The binder covered a surface of the BolA-like protein from Gammaproteobacteria made up of a helix, the strands beside it and their connecting loops. Proline, valine, methionine and tyrosine side chains offered hydrophobic contact there, while lysines and histidines offered polar partners.

Target sequence: MYSPEAVRELIVAALPDADVKIVSDDGVHFAGRIVSESFEGKPPVKRQMMVYAALGELMGNEIHALTMKTWTPDEFASVS

Starting minibinder, 78 residues: QTLAELRAEIQRLIRRMRRLLRRLERVPGMEAPAEGFEYTAQVHESFLEAYPNATAEELKEVRAGVRIVIRMLQRTLQ

Modelled complex:
Amino acid sequence: MYSPEAVRELIVAALPDADVKIVSDDGVHFAGRIVSESFEGKPPVKRQMMVYAALGELMGNEIHALTMKTWTPDEFASVS
Amino acid sequence: QTLAELRAEIQRLIRRMRRLLRRLERVPGMEAPAEGFEYTAQVHESFLEAYPNATAEELKEVRAGVRIVIRMLQRTLQ
Repeated sequence: MYSPEAVRELIVAALPDADVKIVSDDGVHFAGRIVSESFEGKPPVKRQMMVYAALGELMGNEIHALTMKTWTPDEFASVS
Repeated sequence: QTLAELRAEIQRLIRRMRRLLRRLERVPGMEAPAEGFEYTAQVHESFLEAYPNATAEELKEVRAGVRIVIRMLQRTLQ
């Protein structure tokens, strides 16, 4: 079992500007909200791949699944 | 491998992803994971439609992404 805080910390280590919220009911399936300036100009698929790359081998081992919604700060401001 | 072949491969992988997601949608108690996977599937499907001129590098990245999602779905269904 892996904590949402640990997942958040790994993502922030790779994307230091990110505002990350991670939730999980079972410690192996995670859902994320990630807001980062590093997503500017990138399609959502690329943004997701950036996050998966940050988690590396944990994806598929300790983390069974992570799904996410991604925004730039401007995008998030527009929907908040 | 040509761009057309790579796009066809990605489309086949997306169909497999959708078949796995339909199975997950029938599992009681998996509603929240299934919702997250539905959004993720839409993201990958939308890329192929929105980026008809995607480079091979971009398409290979999408292919890797769909494979990751398929593995997550398979683990979730086990």

The binder's second helix laid V43, H44 and F47 against target P43, P44 and V45, and reached the strands with F37 and Y39. Its third helix ran from target K46, past M49 and Y52, to H29. All structures and outcomes described here were computed, and none was tested by experiment. Each variant introduced replacements into the incumbent, the best binder design up to that point.

The first variant was F47->W/M72->Q. Binder F47 had rested on target P43 and V45, and M72 on Y52, M59, A65 and L66. The pair was predicted to be neutral, and the starting design remained the incumbent. W47 kept the same partners, while Q72 hydrogen-bonded to target Y52 and the L66 backbone. Either both replacements mattered little or their effects cancelled.

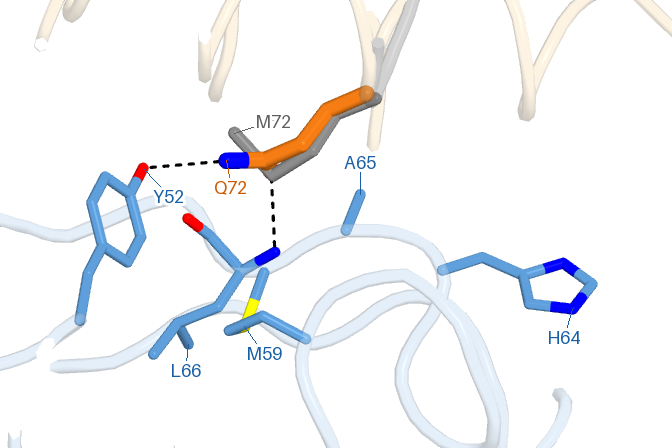
Binder M72->Q with target Y52, M59, A65 and L66, showing the old side chain in gray, the new in orange and target residues in blue. Throughout, dashed lines are the polar contacts of just the one model drawn; some don't hold up in repeat predictions, and the text doesn't count them.

In Y39->D/V43->I/T76->A, the original tyrosine had touched target K69, the valine had touched P44 and V45, and the threonine had hydrogen-bonded to H29. Predicted affinity decreased. D39 formed a salt bridge with target K69 and I43 kept the valine's partners, but A76 lost the hydrogen bond. The new charge pair may not have repaid the loss of that bond and the aromatic ring.

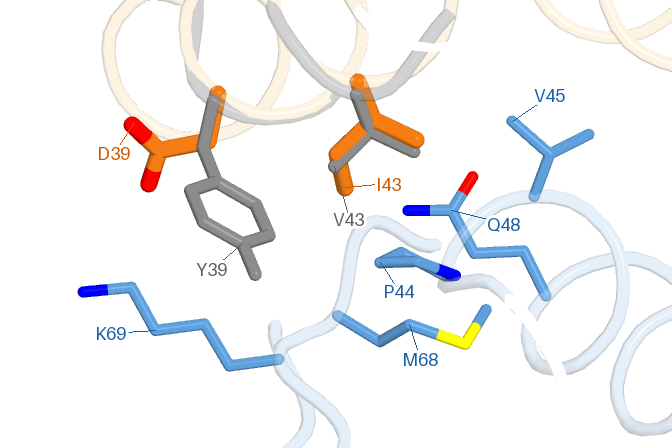
Binder V43->I and Y39->D with target P44, V45 and K69.

Y39->S/V43->W/T76->A altered the same contacts with target K69, P44, V45 and H29. This variant was expected to be a much weaker binder. It could not be placed reliably on the target, leaving no contacts to interpret.

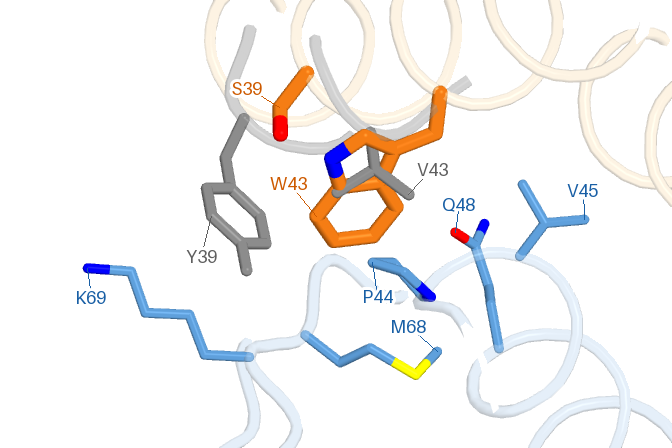
Binder V43->W and Y39->S with target P44, V45 and K69.

V43->K/G65->Y replaced the valine on target P44 and V45, along with a glycine that grazed M49. The predicted loss was large. Y65 lay against target M49 and Y52, but K43 only brushed P44. Lysine probably suited that nonpolar patch poorly, although the tyrosine's bulk could also have contributed.

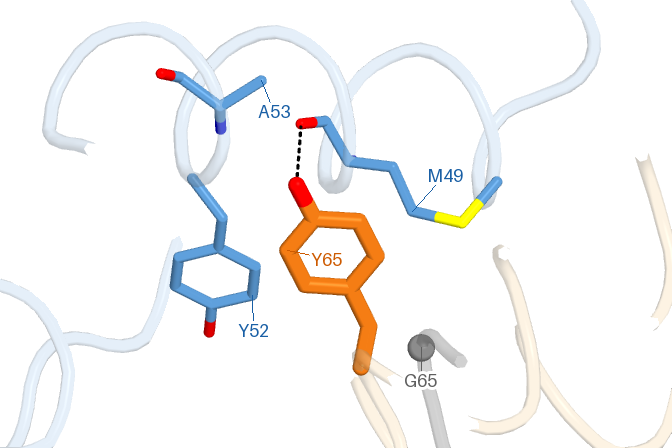
Binder G65->Y with target M49, Y52 and A53.

Next came H44->D/E61->D. Binder H44 had touched target V45, while E61 had touched M49 and formed a salt bridge with K46. Predicted binding was far weaker, and no dependable complex emerged. Aspartate may have been too short at position 61, or its charge unwelcome beside target V45.

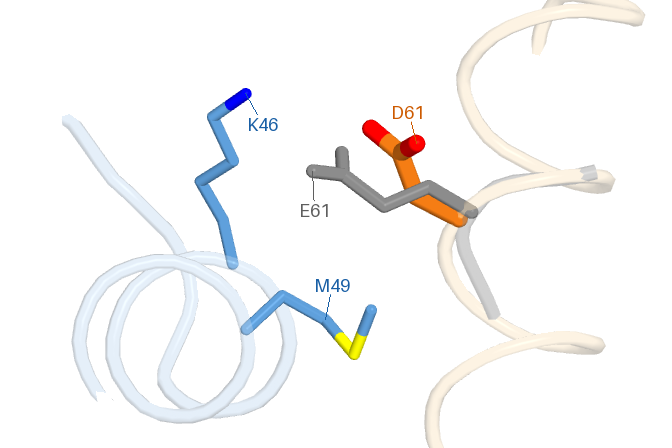
Binder E61->D, overlaid on the incumbent's pose, with target K46 and M49.

V43->W alone changed the side chain seated on target P44 and V45. It was predicted to be strongly deleterious, with no well-defined binding arrangement. Tryptophan was probably too large for the site, and this replacement would have sufficed to explain the loss in the earlier variant containing it.

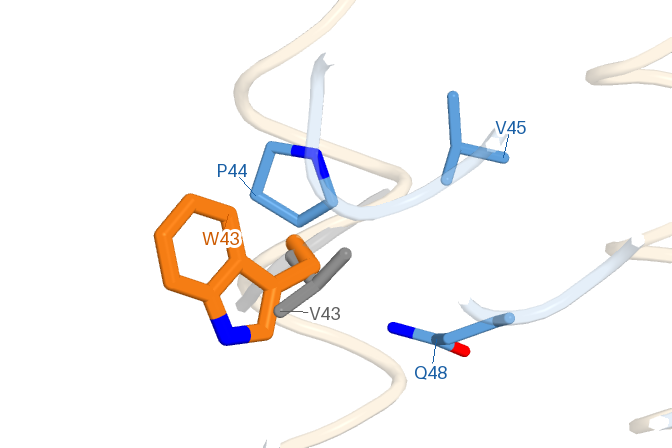
Binder V43->W with target P44, V45 and Q48.

E61->K reversed the charge of the glutamate that met target K46 and M49. Predicted affinity decreased sharply. The salt bridge vanished, K61 scarcely reached target M49, and binder I68 lost its contact with that methionine. Repulsion between the two lysines likely added to the cost.

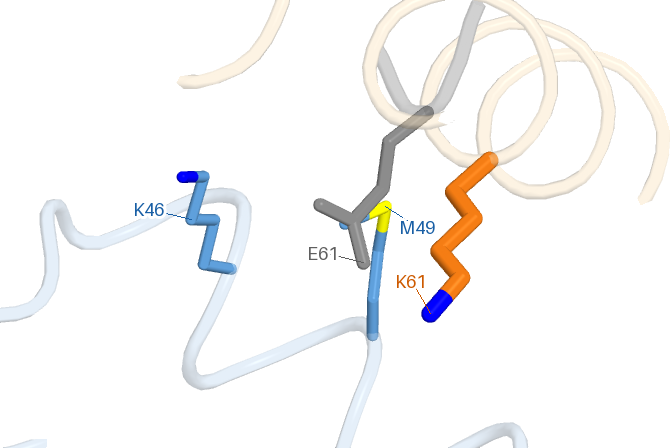
Binder E61->K with target K46 and M49.

G36->T added a side chain where glycine had lightly touched target T67. The result was a large predicted loss, even though T36 lay against T67 and hydrogen-bonded to it. These contacts did not explain the outcome, though a branched side chain may have hindered the helix's close approach to the strand.

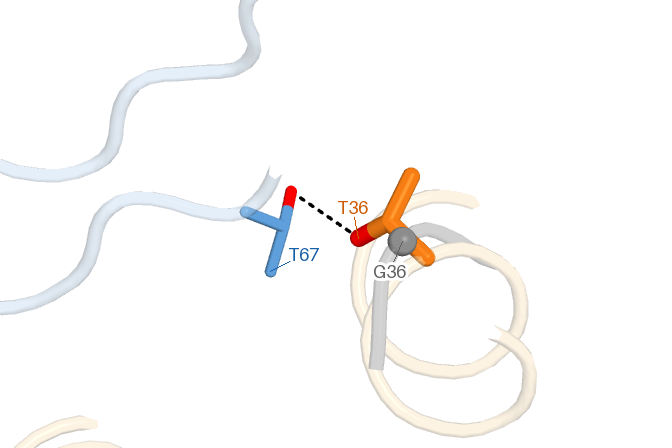
Binder G36->T with target T67.

M72->N replaced the methionine lying among target Y52, M59, A65 and L66. Predicted binding was much weaker, and the binder's placement became uncertain. Because glutamine had been tolerated here in the first variant, asparagine's shorter reach was a likelier cause than its polarity.

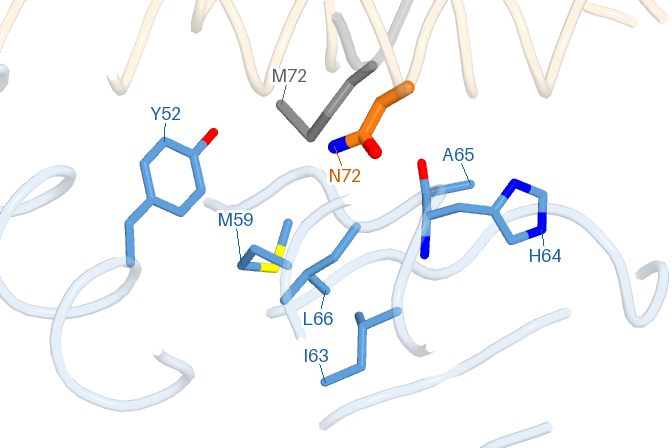
Binder M72->N with target Y52, M59, A65 and L66.

P33->L/E58->D changed two residues that had made no persistent contact with the target. Predicted affinity increased, and this variant became the incumbent. L33 leaned on target H29, and D58 joined binder E61 in salt-bridging to target K46. The interface thus gained contacts at both ends, and either replacement, or both, could have been responsible.

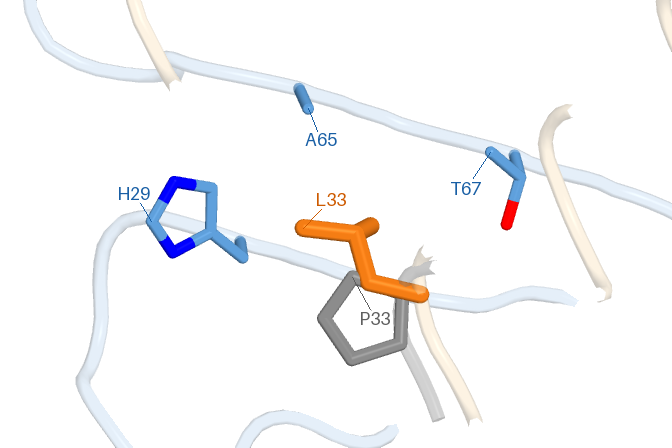
Binder P33->L with target H29, A65 and T67.

On this new background, E61->R/R71->G replaced the glutamate engaging target K46 and M49, and an arginine that skimmed G60. The variant was expected to be a weaker binder. R61 made no salt bridge and hardly met target M49, while G71 had no lasting partner. The loss again suggested that positive charge was unfavorable near target K46, though glycine may also have loosened the binder's helix.

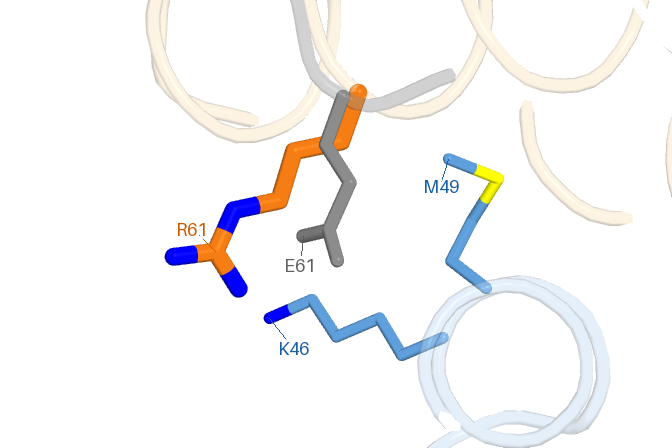
Binder E61->R with target K46 and M49.

T76->S removed a methyl group from the threonine that touched and hydrogen-bonded to target H29. Predicted binding was essentially unchanged, so the incumbent stayed. Serine kept the hydrogen bond without the packing, which suggested that the methyl group was dispensable.

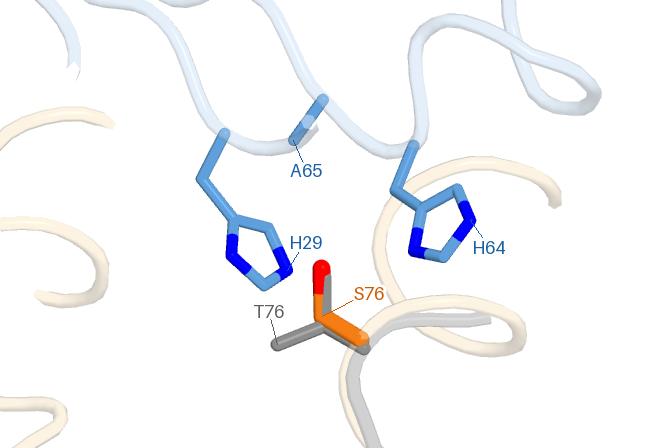
Binder T76->S with target H29, H64 and A65.

E61->A/R71->T/T76->Y involved the salt bridge to target K46, the faint contact with G60 and the hydrogen bond to H29. The combination was predicted to be highly deleterious and gave no trustworthy bound structure. Alanine could not have kept the salt bridge, but its share of the loss could not be separated from the others.

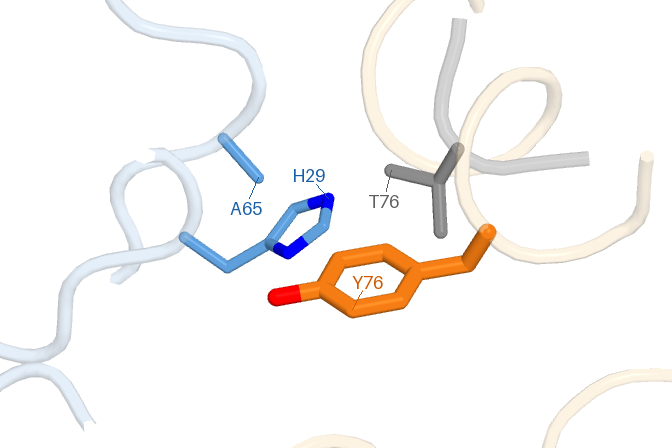
Binder T76->Y with target H29 and A65.

M72->Q was then made alone, again replacing the methionine against target Y52, M59, A65 and L66. It brought a predicted gain and was carried forward with L33 and D58. Q72 still touched target M59 and A65, and it hydrogen-bonded to Y52 and the L66 backbone. Glutamine apparently matched methionine's reach while satisfying polar groups at the site. In the first variant, W47 or the different background may have masked this benefit.

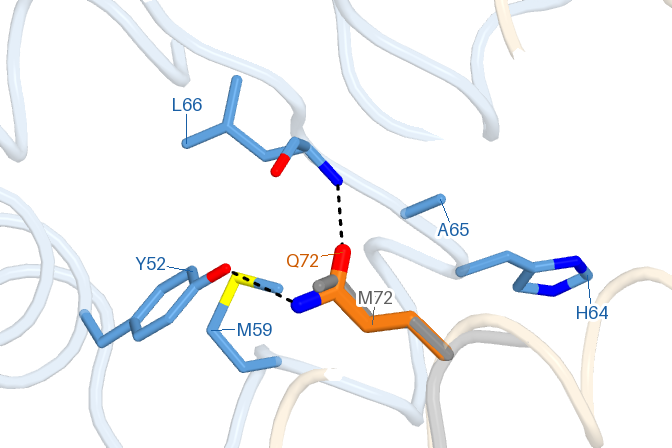
Binder M72->Q with target Y52, M59, A65 and L66.

E61->I/A64->F/V69->F made the third helix more hydrophobic. The glutamate had paired with target K46, the alanine had grazed M49, and the valine had rested on Y52. Predicted affinity decreased steeply. F64 settled against target M49, but I61 lost the salt bridge and F69 held no stable contact. The added nonpolar bulk seemingly could not make up for those losses.

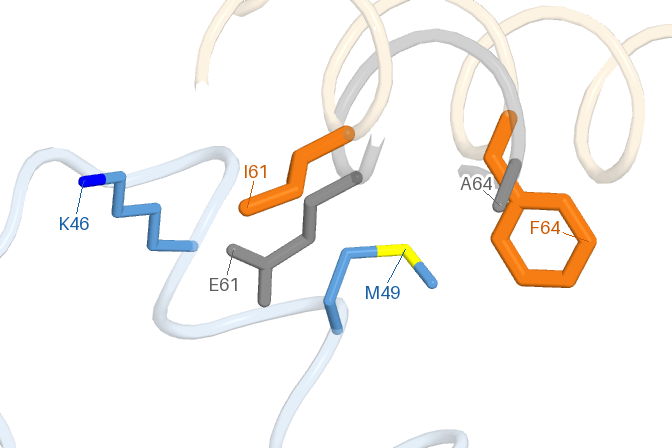
Binder E61->I and A64->F with target K46 and M49.

In F47->Y/I68->M/R75->K, the phenylalanine had covered target P43 and V45, the isoleucine had touched M49 and Y52, and the arginine had hydrogen-bonded to H64. The set was predicted to be beneficial, and all three were kept. Y47 retained the ring's partners, binder M68 lay against target Y52 and M59, and K75 touched H64 without the hydrogen bond. Binder L33 also gained contact with target A65. The flexible methionine may have improved the fit, but no variant isolated its effect.

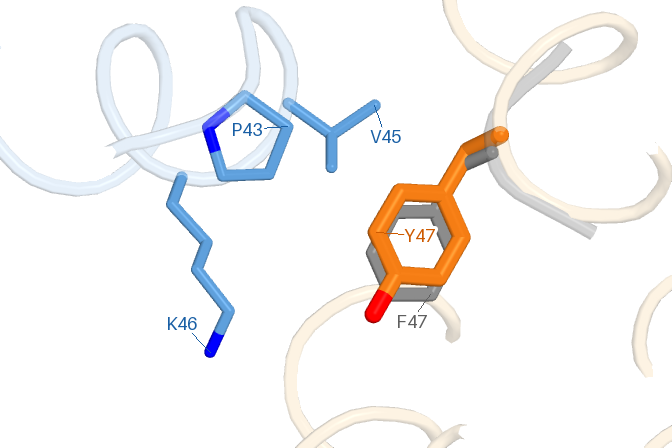
Binder F47->Y with target P43, V45 and K46.

This last incumbent, P33->L/F47->Y/E58->D/I68->M/M72->Q/R75->K, was the best design overall. Its interface was modelled with confidence, and it was expected to be a much stronger binder than the starting design.

Final sequence: QTLAELRAEIQRLIRRMRRLLRRLERVPGMEALAEGFEYTAQVHESYLEAYPNATAEDLKEVRAGVRMVIRQLQKTLQ

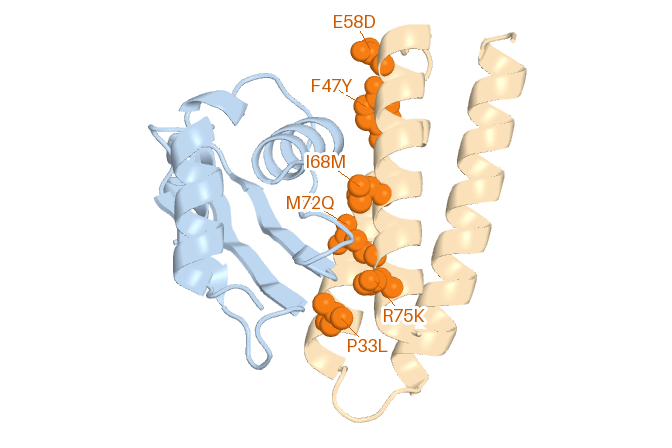
The final complex, with the target in pale blue, the binder in pale orange and side chains that differ from the start as orange spheres.

Against this target, the predictions favored a compact hydrophobic side chain at binder position 43 and an aromatic ring at 47, together covering target P43 to V45. They favored acidic residues facing target K46, with glutamate at 61 and, in the best design, aspartate at 58. At position 72 they preferred glutamine, which reached both target Y52 and the L66 backbone. Leucine at 33 and methionine at 68 supplied nonpolar contact, though each was supported only in combination, and a small hydroxyl-bearing residue at 76 served target H29. The clearest things to avoid in the binder were tryptophan at 43, threonine in place of G36, the shorter asparagine at 72 and positive charge at 61, where every variant that gave up the glutamate showed a predicted loss.